Engineer: What catches the eye at this site is a phenylalanine in a target loop, with much of a nanobody gathered around it. The target is a bacterial DUF3303 domain-containing protein, and the binder is a 124-residue nanobody. Numbering runs straight along each chain as shown, not by an antibody scheme.
Target sequence: MAKYIVEVYHSPDKIECLRTIQIFLSSGSHFLTHADWGCLDGEHKAWFIMDVDRKEEALRIVPSFYRKNTKIIKLSRFNLQEVENLLKQHEI
Starting nanobody: QVQLQESGGGLVQAGGSLRLSCAASGRTSSIAAVGWFRQAPGKEREFVAAILWGGGNTYDADSVKGRFAISRDNAKNTVYLQMNSLKPEDTAVYYCAAGTIVFDADSESEYDYWGQGTQVTVSS

The predicted pose of the binder on its target:
Amino acid sequence: MAKYIVEVYHSPDKIECLRTIQIFLSSGSHFLTHADWGCLDGEHKAWFIMDVDRKEEALRIVPSFYRKNTKIIKLSRFNLQEVENLLKQHEI
Amino acid sequence: QVQLQESGGGLVQAGGSLRLSCAASGRTSSIAAVGWFRQAPGKEREFVAAILWGGGNTYDADSVKGRFAISRDNAKNTVYLQMNSLKPEDTAVYYCAAGTIVFDADSESEYDYWGQGTQVTVSS
């Protein structure tokens, strides 16, 4: 399993934005109904995070019409000691 | 409330092209998506392609990807299915359908209004 952020783009048109939100909230998906939205701040995107084995599993959560407009990023977490050790290896 | 009328079906030779039309009337402002489905004799109805009414996003079945293209003309309240490189296995009655909330484009149960169908026959 790995952690992924899913970013779904939608139309900036006000009515189309509301229809997209309606689709997400009407779904049976925990992830879609709890997605975070940037629409009111001018970022016409929705985001949710999930732990899955493959990107393809995350994409299947996204409603069919929006899959072509979806970006999925595998997330990493670092700690300071790891970063400091790597910097020392590069004499920084 | 919403009425759908298909047209453009007919007989065509393999490798040929047809364009189907689906004209919507009535309360068309309630439509969120329009899809095309088809049913061959003795088979279950299967999804072909769908389009969001307002946003224009599309979704296609793998069996027709690259050969069929769905589009719409907002001014005419009409959705089109351009069918190219037709094969005998594309022979079916083609139905257009409209839904007010559609999550899965390929789910028949999410479409509330259906046309009467138009026959497409592809000869070898």
């Amino acid at each position: 399993m790995a952690k992924y952020i899913v970013e779904v783009y939608h139309s900036p048109d006000k009515i189309e934005c509301l229809r997209t939100i309606q689709i997400f909230l009407s779904s049976g998906s925990h992830f879609l109904t709890h997605a975070d939205w940037g629409c009111l701040d001018g970022e016409h995107k929705a985001w949710f995070i999930m732990d899955v084995d493959r990107k393809e599993e995350a994409l299947r959560i996204v409603p069919s019409f929006y899959r072509k407009n979806t970006k999925i990023i595998k997330l990493s977490r670092f700690n300071l000691q790891e970063v400091e050790n790597l910097l020392k290896q590069h004499e920084i | 409330q919403v009425q759908l009328q298909e047209s453009g079906g007919g007989l065509v030779q393999a490798g040929g092209s047809l364009r189907l039309s689906c004209a919507a009337s009535g309360r068309t402002s309630s439509i969120a998506a329009v899809g095309w489905f088809r049913q061959a004799p003795g088979k279950e109805r299967e999804f072909v392609a769908a389009i969001l009414w307002g946003g224009g996003n599309t979704y296609d079945a793998d069996s027709v990807k690259g050969r069929f293209a769905i589009s719409r003309d907002n001014a005419k309240n009409t959705v089109y299915l351009q069918m190219n490189s037709l094969k005998p296995e594309d022979t079916a009655v083609y139905y257009c359908a409209a839904g007010t909330i559609v999550f899965d484009a390929d789910s028949e149960s999410e479409y509330d209004y259906w046309g009467q169908g138009t026959q497409v026959t592809v000869s070898s």
Which residue is that phenylalanine, and what surrounds it?

Analyst: It is the target's Phe65. In the starting model, the binder's Ala33 from CDR1, Ala50, Leu52 and Asn57 from CDR2, and Val102 and Ala105 from CDR3 all rest against it. Nearby, the binder's Phe103 reaches the target's Ile23, Ser27, Leu32 and Pro63. The structures and the binding outcomes we discuss are all computed predictions; none is a measurement.

Engineer: Start with D104L/Y111L, two CDR3 substitutions. Which direction does the predicted affinity for the target move?

Analyst: Downward, and by a large margin, so the working design stays as it is. Before the change, the binder's Asp104 only grazes the target's Ser64, and its Tyr111 only grazes Phe65. Afterward the model cannot place the binder reliably, so there are no new contacts to read. Two light contacts don't explain so large a predicted loss, and the pair doesn't show which substitution matters more.

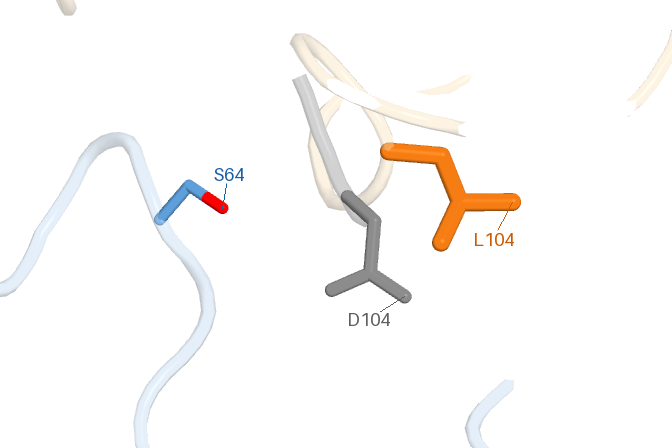
Close-up of D104L laid onto the earlier design's pose, with the old side chain in gray, the new one in orange and the target's Ser64 in blue. The close-ups each come from a single predicted structure, whose polar contacts are dashed; some don't hold up in repeat predictions, and the text doesn't count them.

Engineer: Next is N57D/F103L, one substitution in CDR2 and one in CDR3. Would it leave the binder binding the target any differently from the working design?

Analyst: Yes, more weakly, according to the prediction, so neither substitution is kept. The binder's Asn57 starts with its side chain hydrogen-bonded to the backbone of the target's Phe65 and to Asn69, while also lying against Phe65. The binder's Phe103 fills space beside the target's Ile23, Ser27, Leu32 and Pro63, and its backbone bonds to that of Ser64. The variant has no dependable modelled pose. Leucine lacks phenylalanine's aromatic ring, which may cost some contact, but the drop can't be assigned to either position.

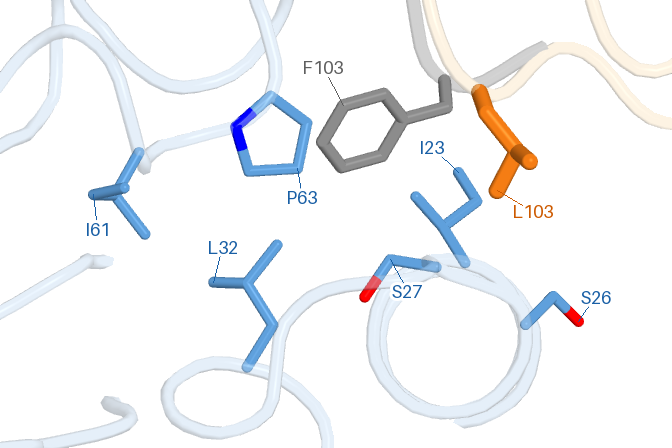
Close-up of F103L, with the target's Ile23, Ser26, Ser27, Leu32, Ile61 and Pro63 drawn.

Engineer: Take position 103 by itself, then, with F103I. Does it strengthen how the binder holds onto the target?

Analyst: Yes, it is predicted to strengthen binding, and F103I joins the working design. The contacts don't make the reason obvious. The new Ile103 keeps the target's Ile23 and Ser27 and adds Ser26, but it gives up Leu32, Pro63 and the backbone bond to Ser64. One inference is that the smaller, still greasy side chain suits this patch better than the bulky ring does.

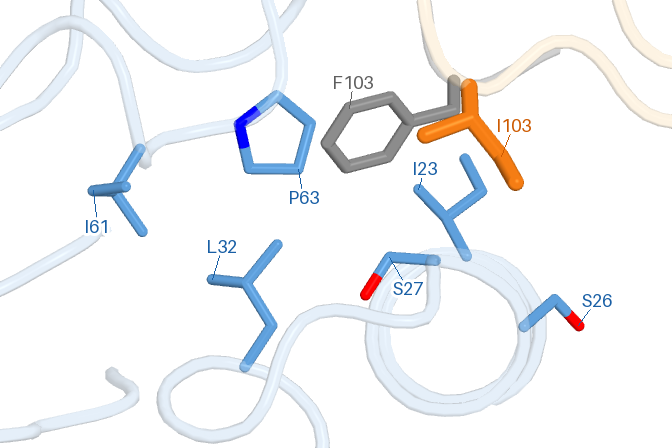
Close-up of F103I, with the target's Ile23, Ser26, Ser27, Leu32, Ile61 and Pro63 drawn.

Engineer: Now I31T/N57G, in CDR1 and CDR2. Where does this variant stand relative to the working design in terms of binding the target?

Analyst: Far behind it, by prediction, and both substitutions are dropped. The binder's Ile31 has only a glancing contact with the target's Arg19, and Thr31 has no lasting one. The change at 57 is bigger: Asn57 hydrogen-bonds to the backbone of Phe65 and lies against Phe65 and Tyr66, whereas Gly57 merely skims Phe65. Glycine has no side chain to fill that space, which probably contributes, though the two substitutions are not separated.

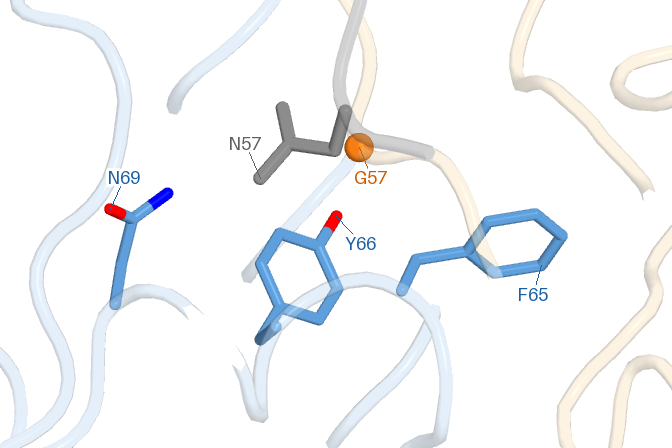
Close-up of N57G, with the target's Phe65, Tyr66 and Asn69 drawn.

Engineer: Consider T58V/Y111R, in CDR2 and CDR3. Should I expect it to leave binding to the target intact, or change it?

Analyst: Change it, much for the worse, if the prediction holds; the working design is unchanged. The binder's Thr58 hydrogen-bonds to the target's Lys68, and Tyr111 lightly meets Phe65. With both replaced, the modelled pose is too uncertain to show what takes over. Valine is close to threonine in size but has no hydroxyl, so losing the bond to Lys68 is a plausible part of the cost. The share due to Y111R remains unknown.

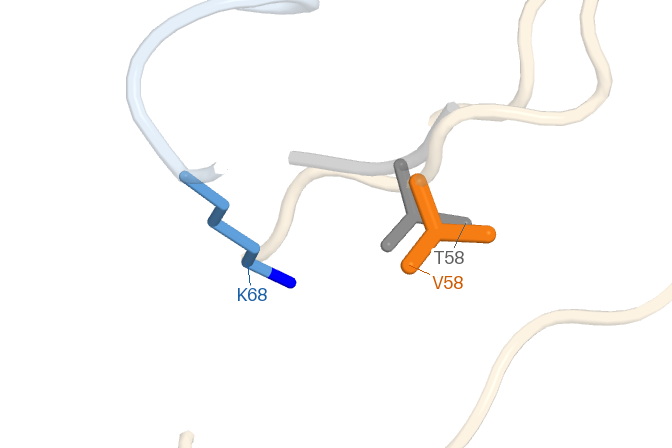
Close-up of T58V laid onto the earlier design's pose, with the target's Lys68 drawn.

Engineer: D104Y/D106E changes two acidic residues in CDR3. What is its effect on the affinity of the binder for the target?

Analyst: Predicted affinity increases by a large margin, and both substitutions enter the working design. The binder's Asp104 merely brushes Ser64, but Tyr104 hydrogen-bonds to the backbone of the target's Ile61 and lies against Ile61 and Pro63. Asp106 has no lasting contact, while Glu106 bonds to Ser64 and forms a salt bridge with Arg67. Around them, the binder's Tyr59 gains Arg67, Ile101 gains Ser26 and Ile103 gains Pro63. In exchange, Leu52 and Asn57 leave Tyr66, and the binder's Asp60 loses its salt bridge with Lys68. Glutamate's longer acidic side chain likely helps it reach Arg67, but the pair alone doesn't divide the credit.

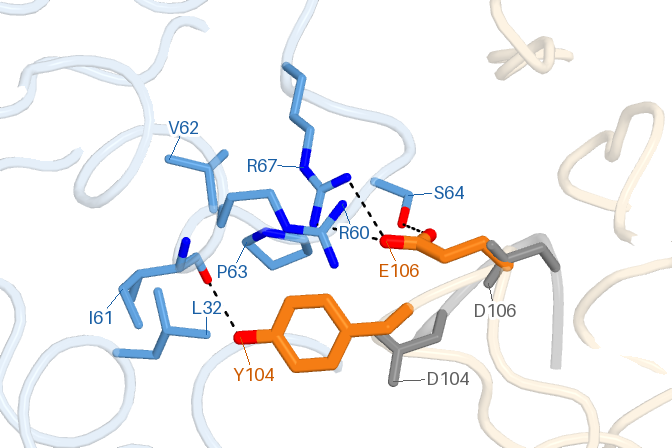
Close-up of D104Y/D106E, with the target's Leu32, Arg60, Ile61, Val62, Pro63, Ser64 and Arg67 drawn.

Engineer: On that updated working design, which direction does the affinity for the target move with I101S in CDR3?

Analyst: Nowhere that the prediction can distinguish; it stays put, and the substitution isn't carried forward. The binder's Ile101 rests against the target's Ser26, and Ser101 loses that contact. Elsewhere the binder's Leu52 picks up Ile23. The lost contact is apparently worth little, perhaps because a small polar serine offers a greasy side chain little to hold.

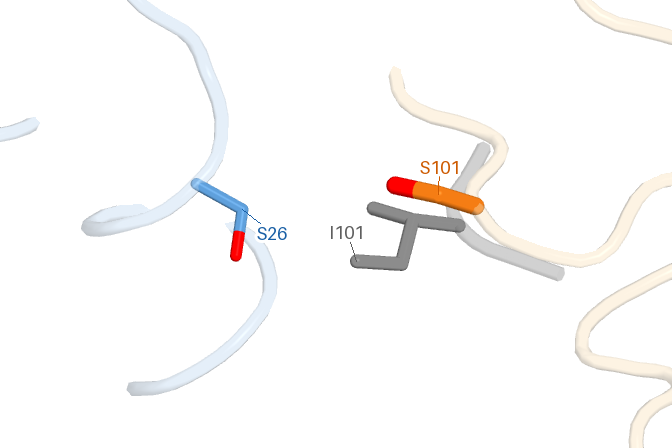
Close-up of I101S, with the target's Ser26 drawn.

Engineer: Would A32P/G56N, in CDR1 and CDR2, leave the binder binding the target any differently from the working design?

Analyst: Yes, much more weakly in the prediction, so it is set aside. Neither Ala32 nor Gly56 of the binder has a lasting target contact beforehand. Pro32 gains none, and Asn56 just grazes Lys68. The damage appears next door: Ala33 comes away from Phe65, and Asn57 loses its bond to the Phe65 backbone. Proline is rigid and could disturb the loop that positions Ala33, but G56N came with it, so that remains an inference.

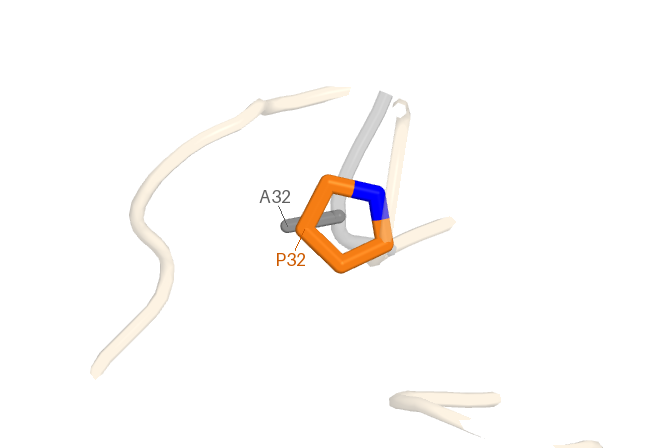
Close-up of A32P, with the old binder laid onto the new pose and no target residue close enough to be drawn.

Engineer: Does Y59V in CDR2 strengthen how the binder holds onto the target?

Analyst: No, predicted binding stays roughly where it was, and the working design keeps its tyrosine. The binder's Tyr59 lies against the target's Ser64 and Arg67 and hydrogen-bonds to Arg67. Val59 gives up Arg67 but stays on Ser64 and adds Phe65. The new greasy contact with Phe65 may offset the lost polar one.

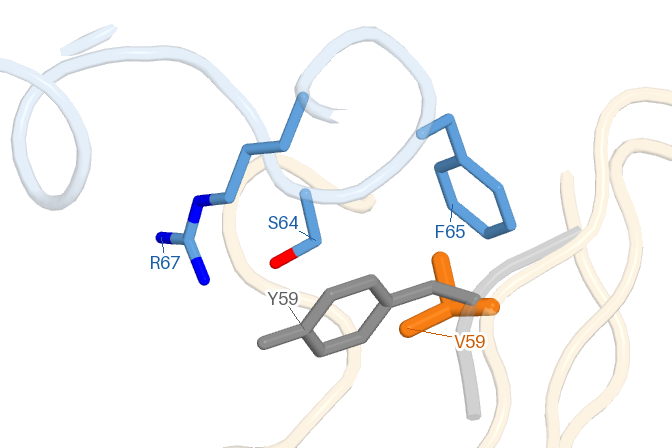
Close-up of Y59V, with the target's Ser64, Phe65 and Arg67 drawn.

Engineer: Where does L52I/N57D, both in CDR2, stand relative to the working design in terms of binding the target?

Analyst: Far behind, by prediction, and neither substitution is kept. Ile52 still lies against the target's Phe65, as Leu52 does. Asp57, however, loses Asn57's bond to the Phe65 backbone and is left with a slight touch on that residue. Tyr59 gains Phe65, but Val102 lets go of it and Ile101 leaves Ser26. The weakened hold on Phe65 at 57 is the likelier problem, since Ile52 preserves its contact, although the pair doesn't prove it.

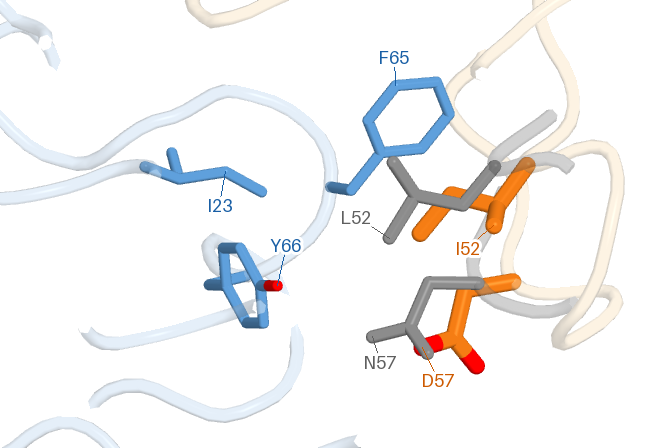
Close-up of L52I/N57D, with the target's Ile23, Phe65 and Tyr66 drawn.

Engineer: I51P/I101V joins a CDR2 substitution to one in CDR3. Should I expect it to leave binding to the target intact, or change it?

Analyst: Change it, and much for the worse in the prediction; the working design stands. The binder's residue 51 grazes the target's Phe65 both before and after. Val101 keeps only a trace of Ile101's contact with Ser26, yet I101S gives up that contact at no clear predicted cost. Suspicion therefore falls on the rigid proline at 51, especially as neighboring Ala33 loses Phe65 and Thr58 loses its bond to Lys68. I51P is not tested alone, however.

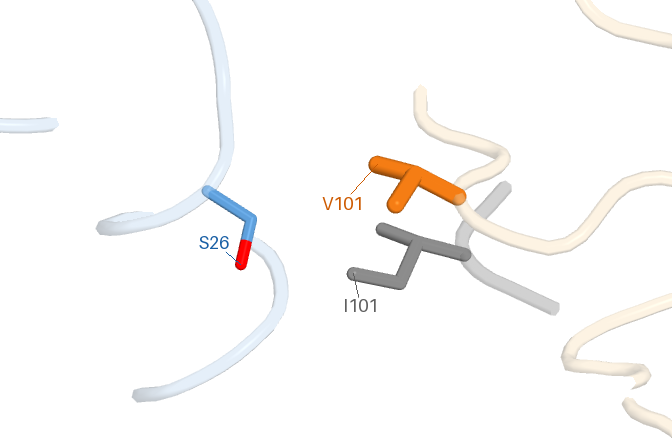
Close-up of I101V, with the target's Ser26 drawn.

Engineer: What is the effect of L52F/I101P, again spanning CDR2 and CDR3, on the affinity of the binder for the target?

Analyst: Predicted affinity decreases sharply, so both substitutions are dropped. The binder's Leu52 lies against the target's Phe65 and Ile101 against Ser26, but the variant's pose is too unsure to show replacement contacts. Phenylalanine is larger than leucine and may crowd the space by Phe65. Proline at 101 could be just as much to blame.

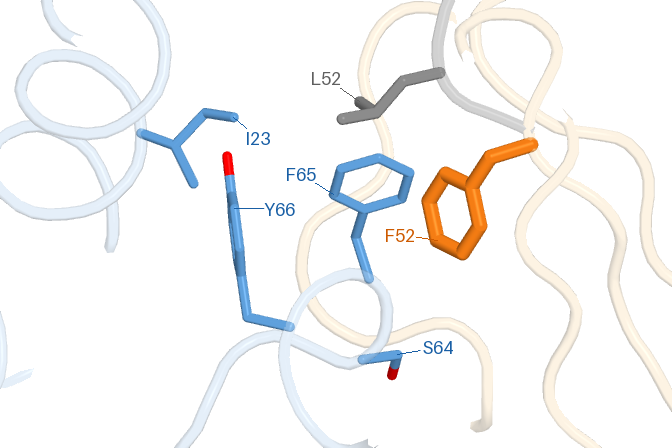
Close-up of L52F, with the target's Ile23, Ser64, Phe65 and Tyr66 drawn.

Engineer: Back to position 57, alone this time. Which direction does the affinity for the target move with N57V?

Analyst: Nowhere clear; the prediction puts it level with the working design, which keeps asparagine. Val57 loses the hydrogen bond to the Phe65 backbone but still lies against Phe65, and the binder's Tyr59 now joins it there. That suggests the bond is dispensable when a side chain of reasonable size still covers Phe65. Gly57 and Asp57 keep only a faint touch in their modelled poses, and both came in pairs predicted to be far weaker.

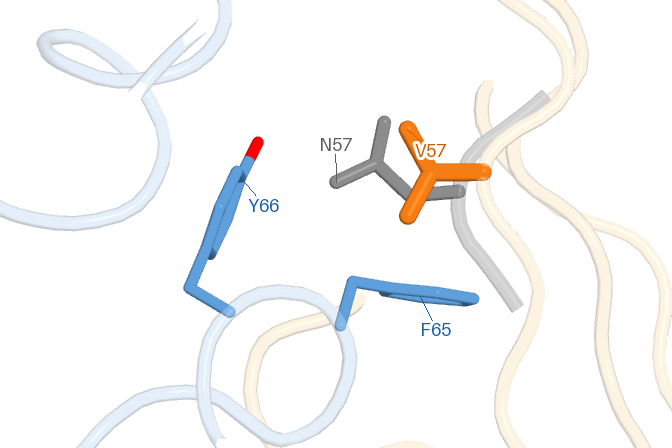
Close-up of N57V, with the target's Phe65 and Tyr66 drawn.

Engineer: Would I103A/A105G, both in CDR3, leave the binder binding the target any differently from the working design?

Analyst: Yes, far more weakly, according to the prediction, and it is not adopted. The binder's Ile103 lies against the target's Ile23, Ser26, Ser27 and Pro63; Ala103 keeps only Ser27. Gly105 loses Ala105's contact with Phe65. The backbone bonds from both positions to Ser64 survive, so they don't seem to be enough by themselves. Both side chains shrink, and lost greasy contact is the likely reason, with the shares unresolved.

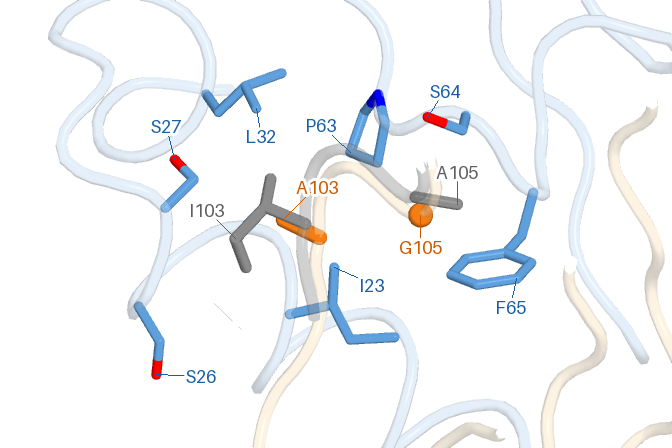
Close-up of I103A/A105G, with the target's Ile23, Ser26, Ser27, Leu32, Pro63, Ser64 and Phe65 drawn.

Engineer: Does L52F/Y59F, within CDR2, strengthen how the binder holds onto the target?

Analyst: No, predicted binding gets much weaker, and the working design remains. Leu52 starts against the target's Phe65, and Tyr59 starts against Ser64 and Arg67 with a hydrogen bond to Arg67. No trustworthy pose shows what follows. Phe59 lacks the hydroxyl, but Y59V also loses the Arg67 bond without a clear penalty. The bulkier Phe52 is therefore the stronger suspect, though still unproven.

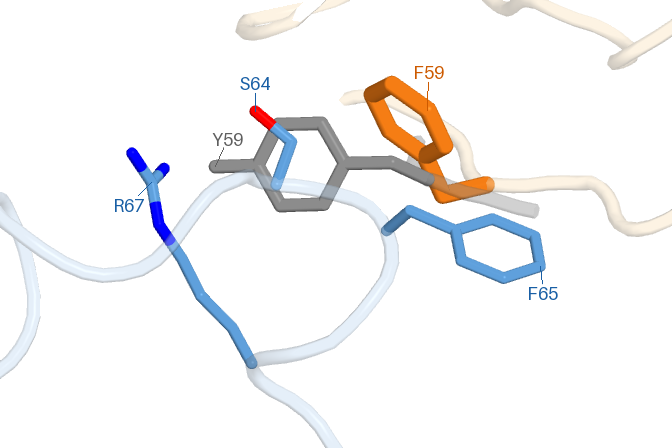
Close-up of Y59F, with the target's Ser64, Phe65 and Arg67 drawn.

Engineer: Where does A50M/Y104L, in CDR2 and CDR3, stand relative to the working design in terms of binding the target?

Analyst: Far behind in the prediction, so neither substitution is kept. The binder's Ala50 is a small residue against the target's Phe65, and Tyr104 bonds to the Ile61 backbone while covering Ile61 and Pro63. The model gives no reliable view of the replacements. Leucine can't make tyrosine's hydrogen bond, which may matter, but the much larger Met50 could also be at fault.

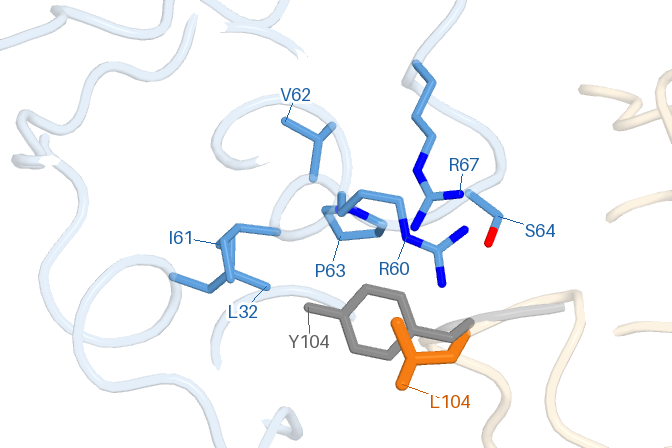
Close-up of Y104L laid onto the earlier design's pose, with the target's Leu32, Arg60, Ile61, Val62, Pro63, Ser64 and Arg67 drawn.

Engineer: Y104S tests that CDR3 position without a partner. Should I expect it to leave binding to the target intact, or change it?

Analyst: Change it, greatly for the worse by prediction, so Tyr104 stays. Ser104 loses the bond to the Ile61 backbone and the contacts with Ile61 and Pro63, leaving a faint touch on Ser64. The binder's Tyr59 also leaves Arg67, Ile101 leaves Ser26 and Ile103 leaves Pro63. Asp60 regains its salt bridge with Lys68, but that doesn't compensate. Serine is probably too small to replace the tyrosine's reach, and here the predicted loss belongs to position 104 alone.

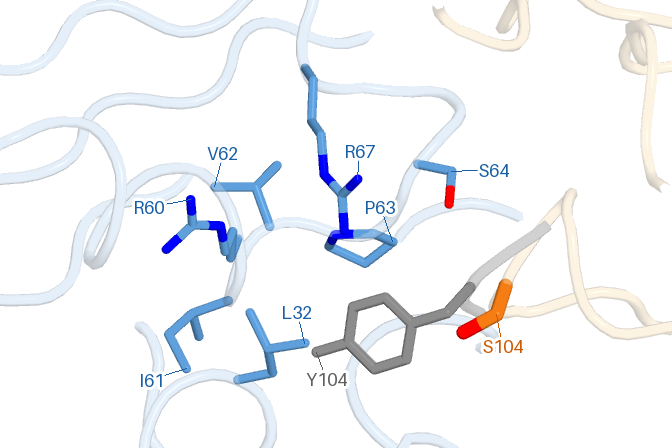
Close-up of Y104S, with the target's Leu32, Arg60, Ile61, Val62, Pro63, Ser64 and Arg67 drawn.

Engineer: Which sequence is the overall best, and how does it compare with the start?

Analyst: It is the starting nanobody with F103I, D104Y and D106E, predicted to bind far more strongly than the start, with a confidently modelled interface.
Final design: QVQLQESGGGLVQAGGSLRLSCAASGRTSSIAAVGWFRQAPGKEREFVAAILWGGGNTYDADSVKGRFAISRDNAKNTVYLQMNSLKPEDTAVYYCAAGTIVIYAESESEYDYWGQGTQVTVSS

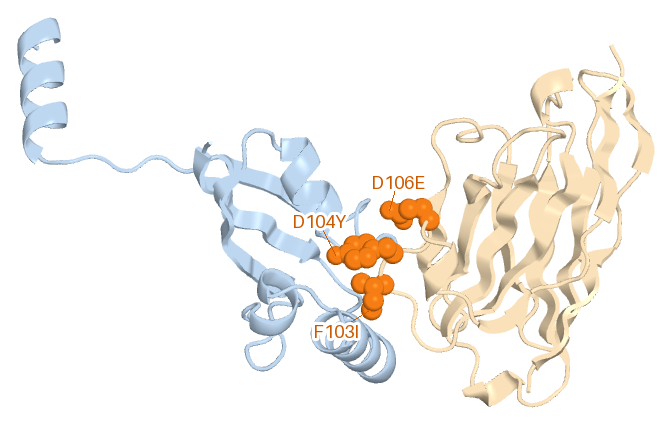
The whole final complex, with the target in pale blue, the binder in pale orange and the side chains that differ from the start as orange spheres.

Engineer: What does this target want from a binder?

Analyst: The predictions favor a snug, mostly greasy surface around the target's Phe65, flanked by a CDR3 that reaches Ile61, Pro63 and Arg67. Tyr104 has the clearest support: an aromatic side chain that can also hydrogen-bond is favored there, and serine is strongly disfavored. At 103, isoleucine is favored over phenylalanine; leucine and alanine fare poorly, but only in pairs. Glutamate at 106 suits the positively charged Arg67, though its own share of the gain is never isolated.

Around Phe65, the predictions favor keeping Ala33, Ala50, Leu52, Val102 and Ala105. The support is indirect, because 33 and 102 are never changed, and the others change only alongside a partner. Position 57 needs enough side chain to cover Phe65: asparagine and valine both serve, while glycine and aspartate look risky. Thr58 is worth keeping for its bond to Lys68, again with some doubt. Positions 59 and 101 are more forgiving, since Y59V and I101S each leave predicted binding about level.

What to avoid, on this evidence, is extra bulk at 50 or 52, trimming at 103 and 105 together, and proline at 32, 51 or 101. Each of those warnings rests on paired substitutions, so single changes would be the way to settle them.